The target was a Sigma-70-like protein from Bacillales.

Target sequence: MEMTTTKRQELQRKADVLKQYEVYGYQVAYYLLENEQLAAQAATQALIELLKDEQFFNQPESCQKQRTKQLCMKQSLLAKMSVSASNPSLSRT

Starting nanobody sequence: QLQLVESGGGLVQAGGSMRLSCAASRNSLGYSMGWHRQAPGKQRELVAKIGLITTDYADSVKGRFTISRDNTKNTVYLQMNSLKVEDTAVYYCAATNIPNGRTYWGQGTQVTVSS

Predicted complex (target, then binder):
């Protein structure tokens, strides 16, 4: 992505919006993962996906919060499944 | 208990560049990391901060300074370009626990920019 003045300003606007959800997103991931490293990684992946989602930045705050929760849950569950796949004895009932 | 150790400071000529490093004593992934500075006789001020993916800069350093982190080394960096005499200060690393807001500080590293 070229970093013209207008594109730099738009990227800063998006970053300012995402700052509102970093704490919340981490808390969602930590609730599911109970691991600081995995939760930070999962929340980071979710926030990166949000940065690429142009529609997100045009939604009201209630929708933005719900979307952040959904993506953080998705990334946390993916991380959980990867741990279970690495140790299949934990996933067989 | 999180301990922070800064390195990379020293003397540099105006217009020059310098990179500061801050190593955390343990896993820093759940922390917002940052740099503050304090010039003689002035209050400590935020220079740059990096969260999970977002960064924030003081207006006086935008375009000249870049914050980054290497989570595998639990280390945060401040790349300082186009240095000015006004950048002369003790630079402090800070780490703020994202959930609870508790902040830990390093001992500081001196940066001196000569004209």
């Amino acid at each position: 992505m070229e970093m013209t003045t207008t594109k730099r300003q738009e990227l800063q606007r998006k970053a300012d919006v995402l700052k509102q959800y970093e704490v919340y997103g981490y808390q969602v991931a930590y609730y599911l993962l109970e691991n600081e490293q995995l939760a930070a990684q999962a929340a980071t992946q979710a926030l990166i996906e949000l940065l690429k989602d142009e529609q997100f930045f045009n939604q009201p705050e209630s929708c933005q919060k719900q979307r952040t929760k959904q993506l953080c849950m998705k990334q946390s569950l993916l991380a959980k499944m990867s741990v279970s796949a690495s140790n299949p004895s934990l996933s067989r009932t | 208990q999180l301990q922070l150790v800064e390195s990379g400071g020293g003397l540099v000529q105006a217009g020059g560049s310098m990179r500061l490093s801050c190593a955390a004593s343990r896993n820093s992934l759940g922390y917002s990391m940052g740099w503050h500075r304090q010039a003689p006789g002035k209050q400590r001020e935020l220079v740059a901060k990096i969260g999970l993916i977002t960064t924030d800069y003081a207006d006086s350093v935008k375009g000249r300074f870049t914050i980054s982190r290497d989570n595998t080394k639990n280390t945060v960096y401040l790349q300082m370009n186009s240095l000015k005499v006004e950048d002369t200060a003790v630079y402090y690393c800070a780490a703020t626990n994202i959930p609870n807001g508790r902040t830990y500080w390093g001992q500081g590293t001196q940066v001196t920019v000569s004209s």

All structures and binding outcomes here were predicted by computation, not measured.

The first design carried L29Y in the binder's CDR1, where Leu29 had rested against target Gln37. The replacement was predicted to help binding, and this became the current lead. Tyr29 kept Gln37 and also reached target Ala40, although that contact alone did not establish the reason for the gain.

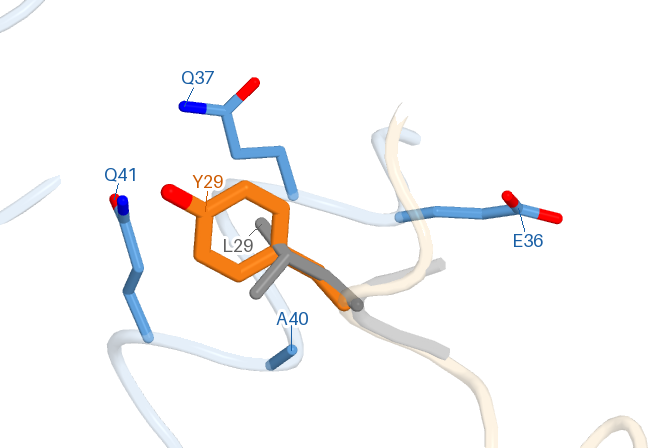
L29Y near target Gln37 and Ala40, with the old side chain gray, the new one orange and target residues blue. Dashes in these pictures mark polar contacts in a single prediction; the description keeps to bonds found in a majority of the models.

T54Y changed a CDR2 threonine that lay against target Lys19 and Glu22 and hydrogen-bonded to Glu22 through both backbone and side chain. Predicted binding stayed level, so the current lead stood. Tyr54 touched only Lys19, and binder Ile53 lost its backbone bond to Glu22, suggesting that these particular bonds were dispensable or compensated for.

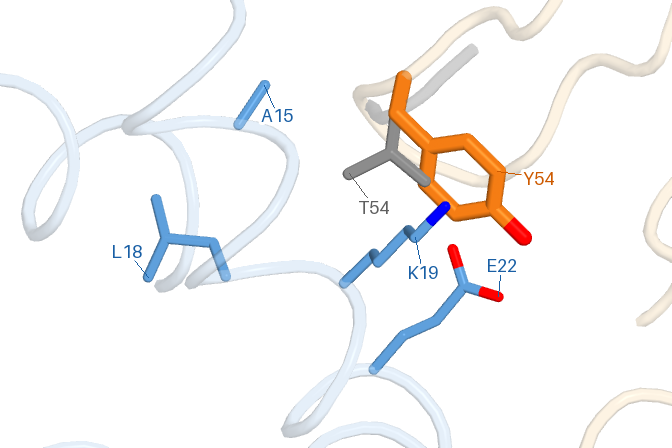
T54Y beside target Leu18, Lys19 and Glu22.

Next door, I53H replaced an isoleucine that contacted target Thr44 and Leu47 while its backbone bonded to Glu22. Following this replacement, the binder was expected to bind far more weakly than the current lead. No reliable bound arrangement emerged. A polar imidazole probably suited this largely nonpolar patch poorly.

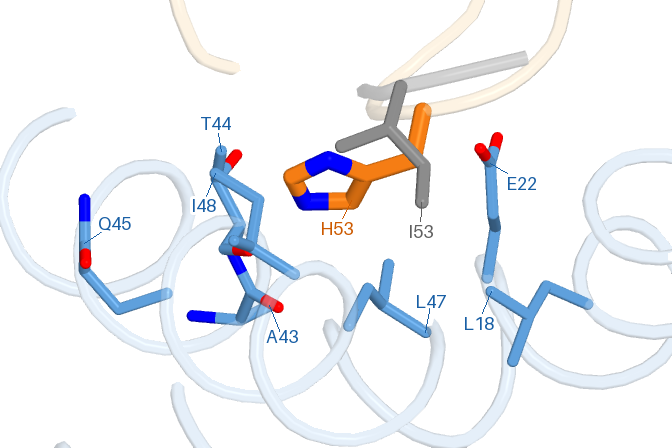
I53H overlaid on the earlier design's pose, with target Glu22, Thr44 and Leu47.

In CDR3, P99L replaced a proline that touched target Tyr26. In terms of modelled binding it was an improvement, and it joined L29Y in the current lead. Leu99 spanned target Tyr26, Gln27 and Tyr30, while binder Leu52 gained contact with Tyr26 and binder Thr55 a backbone bond to target Lys19. The longer side chain likely covered more of the aromatic face of this helix.

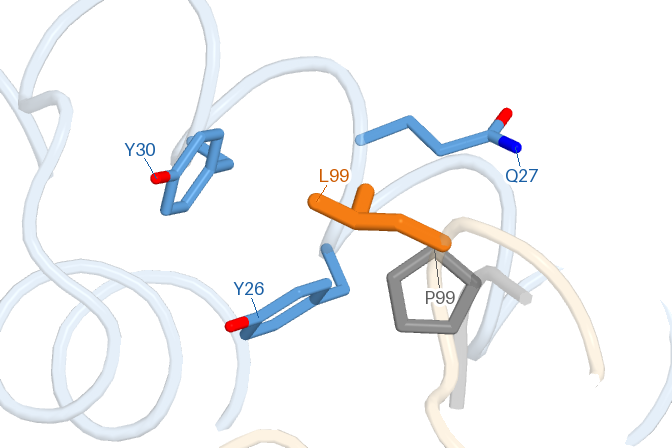
P99L with target Tyr26, Gln27 and Tyr30.

L52N altered the CDR2 leucine nestled among target Glu22, Tyr26, Ala40, Ala43 and Leu47, its backbone bonded to Glu22. This sharply weakened predicted affinity relative to the current lead. The binder could not be placed with confidence. Asparagine is close to leucine in shape, but burying its amide probably cost favorable interactions with water.

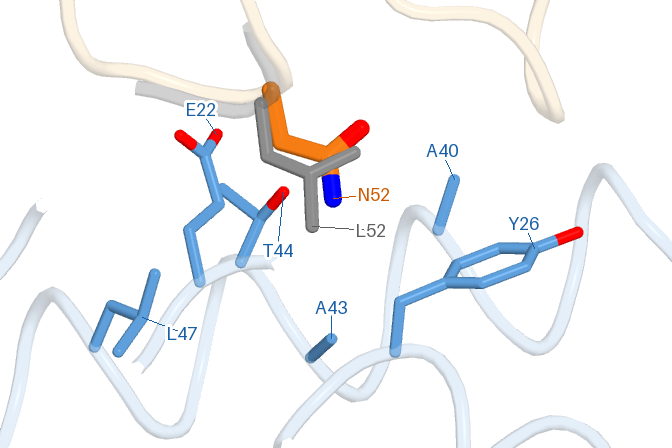
L52N among target Tyr26, Ala40, Ala43 and Leu47.

L52Y put an aromatic ring in place of the same leucine, between target Tyr26 and Leu47. Computed binding was much weaker than the current lead's. Tyr52 retained the Glu22 backbone bond and touched Tyr26 and Ala40, but no longer Ala43 or Leu47. Binder Ile53 also left target Thr44, though binder Tyr29 picked up Glu36. The ring was probably too bulky to seat properly.

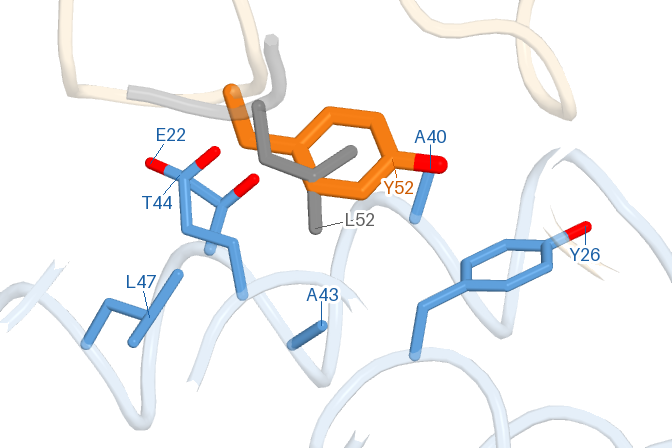
L52Y with target Glu22, Tyr26, Ala40 and Leu47.

Let's talk about Y29P, which removed the binder tyrosine lying on target Gln37 and Ala40. It made no real difference to predicted binding, and the current lead kept tyrosine. Pro29 touched target Glu36 and Gln37, so neither an aromatic ring nor the Ala40 contact appeared essential.

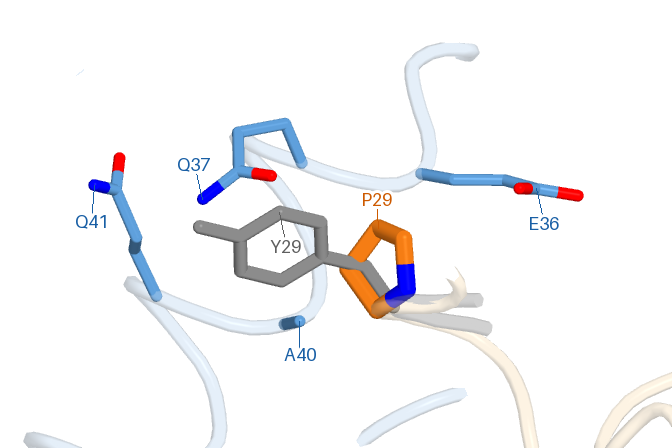
Y29P near target Glu36, Gln37 and Ala40.

I98E introduced an acid into CDR3, where isoleucine had leaned on target Val23 and Tyr26. Modelled binding dropped below that of the current lead. Glu98 kept both contacts and added a backbone hydrogen bond to target Gln27, while binder Leu52 lost its packing against Glu22 and Tyr26. A negative charge may have been unwelcome on a helix that already carried Glu22.

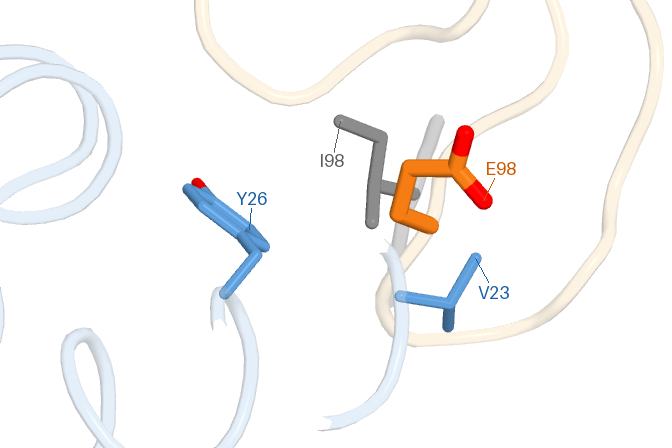
I98E against target Val23 and Tyr26.

L52K placed a positive charge where the binder's leucine had met target Glu22, Tyr26, Ala40, Ala43 and Leu47. Following the replacement, the design was predicted to bind much more weakly than the current lead. It yielded no trustworthy complex. Even with Glu22 nearby, burying a charged amine among nonpolar groups was presumably too costly.

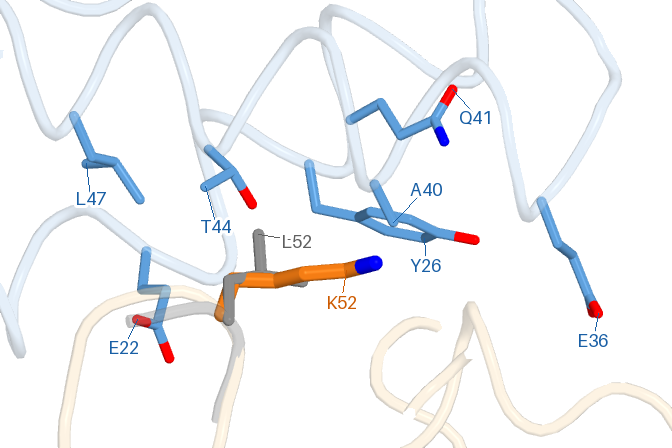
L52K superposed on the earlier design's pose, with target Glu22, Tyr26, Ala40 and Leu47.

L52M offered an unbranched, nonpolar substitute for that leucine, whose contacts stretched from target Tyr26 to Leu47. For predicted binding, it was a step backward from the current lead. Met52 preserved every contact except Leu47. Staying hydrophobic probably limited the damage, but the flexible chain seemed to fit less snugly than leucine's branched tip.

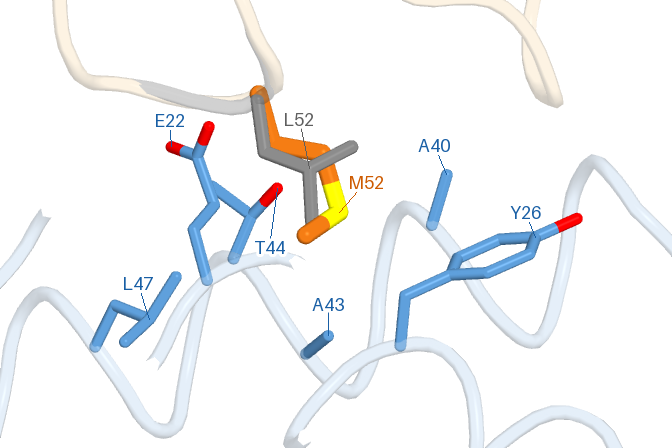
L52M amid target Tyr26, Ala40, Ala43 and Leu47.

I53S shrank the binder side chain that had covered target Thr44 and Leu47. It greatly weakened computed affinity compared with the current lead. Ser53 held only its backbone bond to target Glu22. Binder Leu52 also lost Ala43 and Leu47, and binder Thr54 its backbone bond to Glu22, suggesting that isoleucine's nonpolar bulk had helped seat the whole loop.

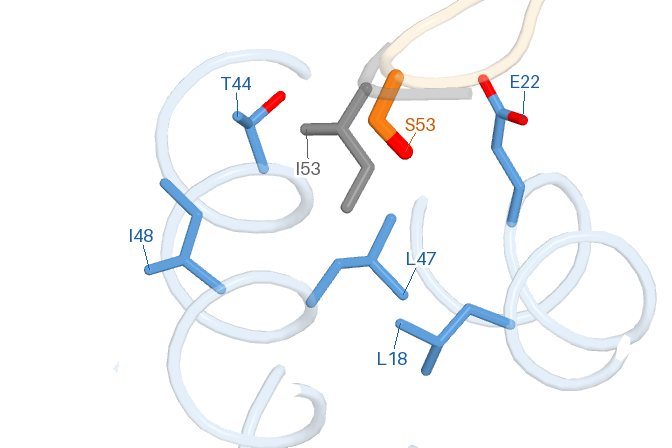
I53S facing target Glu22, Thr44 and Leu47.

Y29L restored the starting leucine where the binder's tyrosine touched target Gln37 and Ala40, this time with Leu99 present. Predicted binding was weaker than the current lead's. Leu29 contacted target Gln37 and Gln41, binder Asn27 reached Gln37, and binder Asn97 hydrogen-bonded to target Glu36. The result agreed with the first design, though the contacts did not clearly explain it.

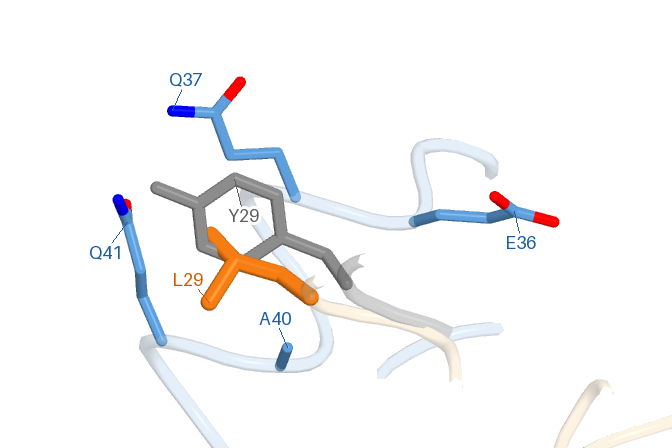
Y29L beside target Gln37, Ala40 and Gln41.

Consider I53Y, which swapped the binder isoleucine on target Thr44 and Leu47 for a large ring with a hydroxyl. It badly hurt modelled binding against the current lead. Tyr53 kept the Glu22 backbone bond and touched target Leu47 and Ile48, but binder Leu52 lost Ala43 and Leu47, and binder Thr54 stopped packing against Glu22. The ring likely displaced its neighbors.

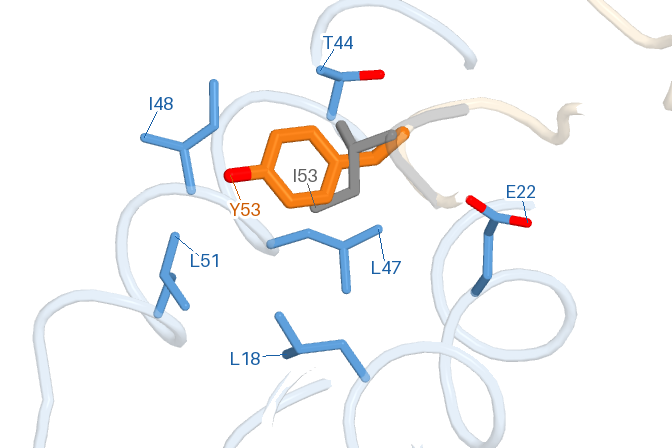
I53Y with target Thr44, Leu47 and Ile48.

T54V exchanged a hydroxyl for a methyl in the binder threonine that touched target Leu18, Lys19 and Glu22. Expected binding held level, and the current lead was retained. Val54 gave up the side-chain bond to Glu22, kept the backbone one and added target Ala15. Binder Leu52 lost packing with Glu22 and Tyr26, and binder Thr55 its bond to Lys19. Again the hydroxyl seemed optional.

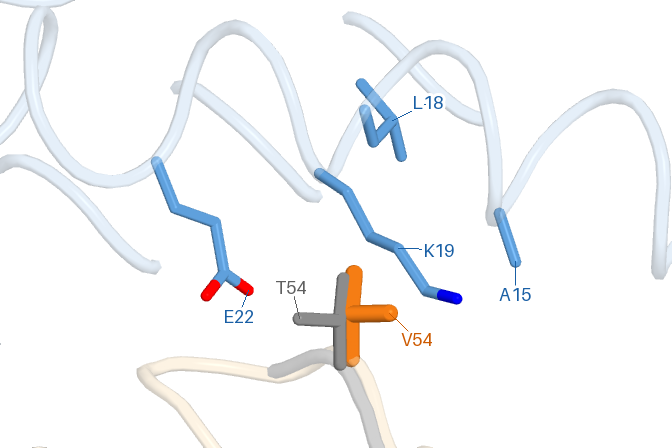
T54V near target Ala15, Leu18, Lys19 and Glu22.

R26H changed a CDR1 arginine that only grazed target Glu36. Afterward, the binder was predicted to bind about as strongly as before, so the current lead kept arginine. His26 made no persistent contact with the target, and there was probably little to lose at this peripheral position.

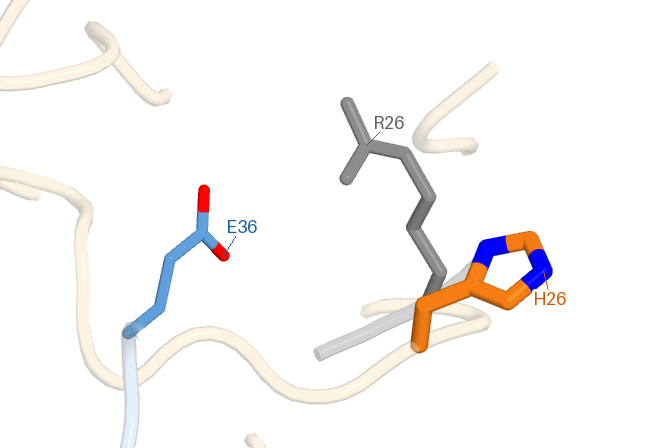
R26H and target Glu36.

I53F put a purely hydrocarbon ring where the binder's isoleucine met target Thr44 and Leu47. In computed binding, it was a step down from the current lead. Phe53 reached target Leu18, Leu47, Ile48 and Leu51 and kept the Glu22 backbone bond, yet binder Leu52 lost Ala43 and Leu47. Lacking tyrosine's hydroxyl may have softened the penalty, but the bulk apparently still crowded its neighbor.

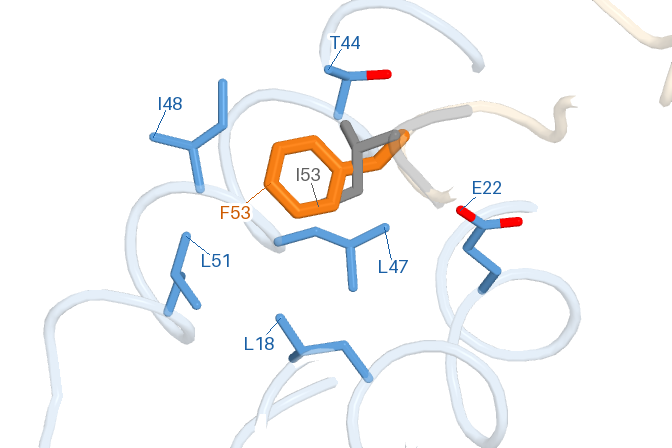
I53F among target Leu18, Leu47, Ile48 and Leu51.

L52H brought an imidazole to the binder position enclosed by target Glu22, Tyr26, Ala40, Ala43 and Leu47. It left predicted affinity far below the current lead's. No dependable binding geometry was found. Histidine probably combined two liabilities for this site, polarity and a rigid, flat shape.

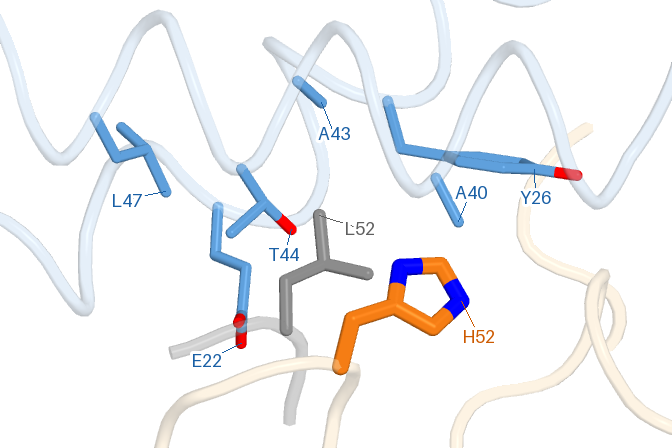
L52H with target Glu22, Tyr26, Ala43 and Leu47.

G30R added a long side chain to a CDR1 glycine that had only brushed target Tyr26 and Glu36. Modelled binding was far weaker than for the current lead. Arg30 formed a salt bridge with Glu36, but binder Leu52 lost target Tyr26 and Ala43, and binder Leu99 lost target Tyr30. Glycine's small size may have let the other loops approach closely.

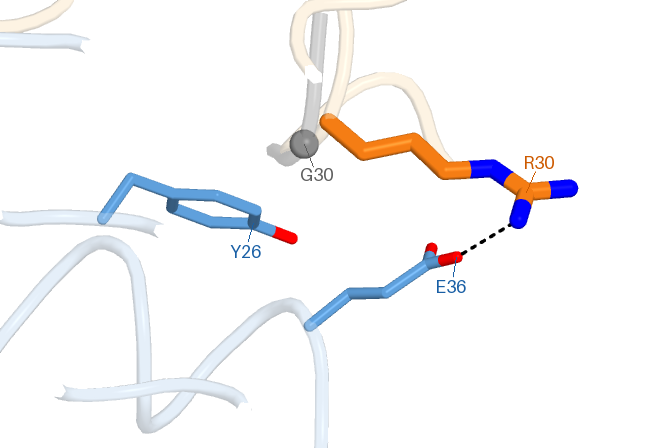
G30R near target Tyr26 and Glu36.

Let's turn to I98R, which put a positive charge in place of the binder isoleucine on target Val23 and Tyr26. It was predicted to help binding and entered the current lead. Arg98 kept both contacts and made a backbone bond to target Gln27, while binder Leu52 lost Tyr26. Glu98 had contacted the same residues and fared worse, so charge was a plausible difference, perhaps through attraction to target Glu22, although no salt bridge appeared.

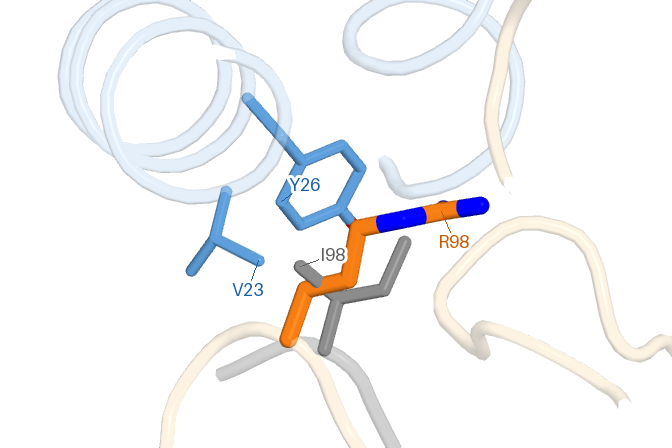
I98R against target Val23 and Tyr26.

The best design overall combined L29Y, I98R and P99L. It was predicted to bind far better than the start, with a confidently modelled interface.

Final sequence: QLQLVESGGGLVQAGGSMRLSCAASRNSYGYSMGWHRQAPGKQRELVAKIGLITTDYADSVKGRFTISRDNTKNTVYLQMNSLKVEDTAVYYCAATNRLNGRTYWGQGTQVTVSS

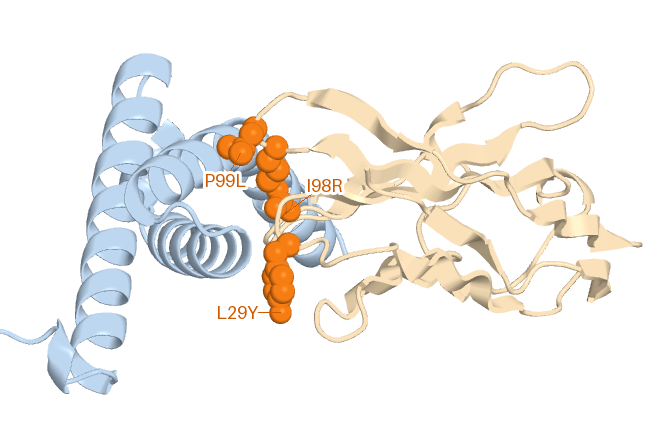
The whole final complex, with the target pale blue, the binder pale orange and the side chains changed by L29Y, I98R and P99L as orange spheres.

The predictions favored a core of branched, nonpolar side chains in CDR2: Leu52 against target Ala40, Ala43 and Leu47, and Ile53 against target Thr44 and Leu47. Every replacement at either position lowered predicted binding, methionine at 52 and phenylalanine at 53 least severely. Around this core, the CDR2 backbone bonded to target Glu22 and Lys19, and binder Asp56, which was never varied, formed a salt bridge with Lys19.

In CDR3, the predictions preferred leucine at 99 across target Tyr26 and Tyr30, and arginine at 98. Binder position 29 did better with tyrosine or proline than with leucine, while 26 and 54 tolerated the replacements tried. The models argued against polar, charged or aromatic side chains in the core, an acid at 98, and a bulky arginine in place of binder Gly30, even when it brought a new salt bridge.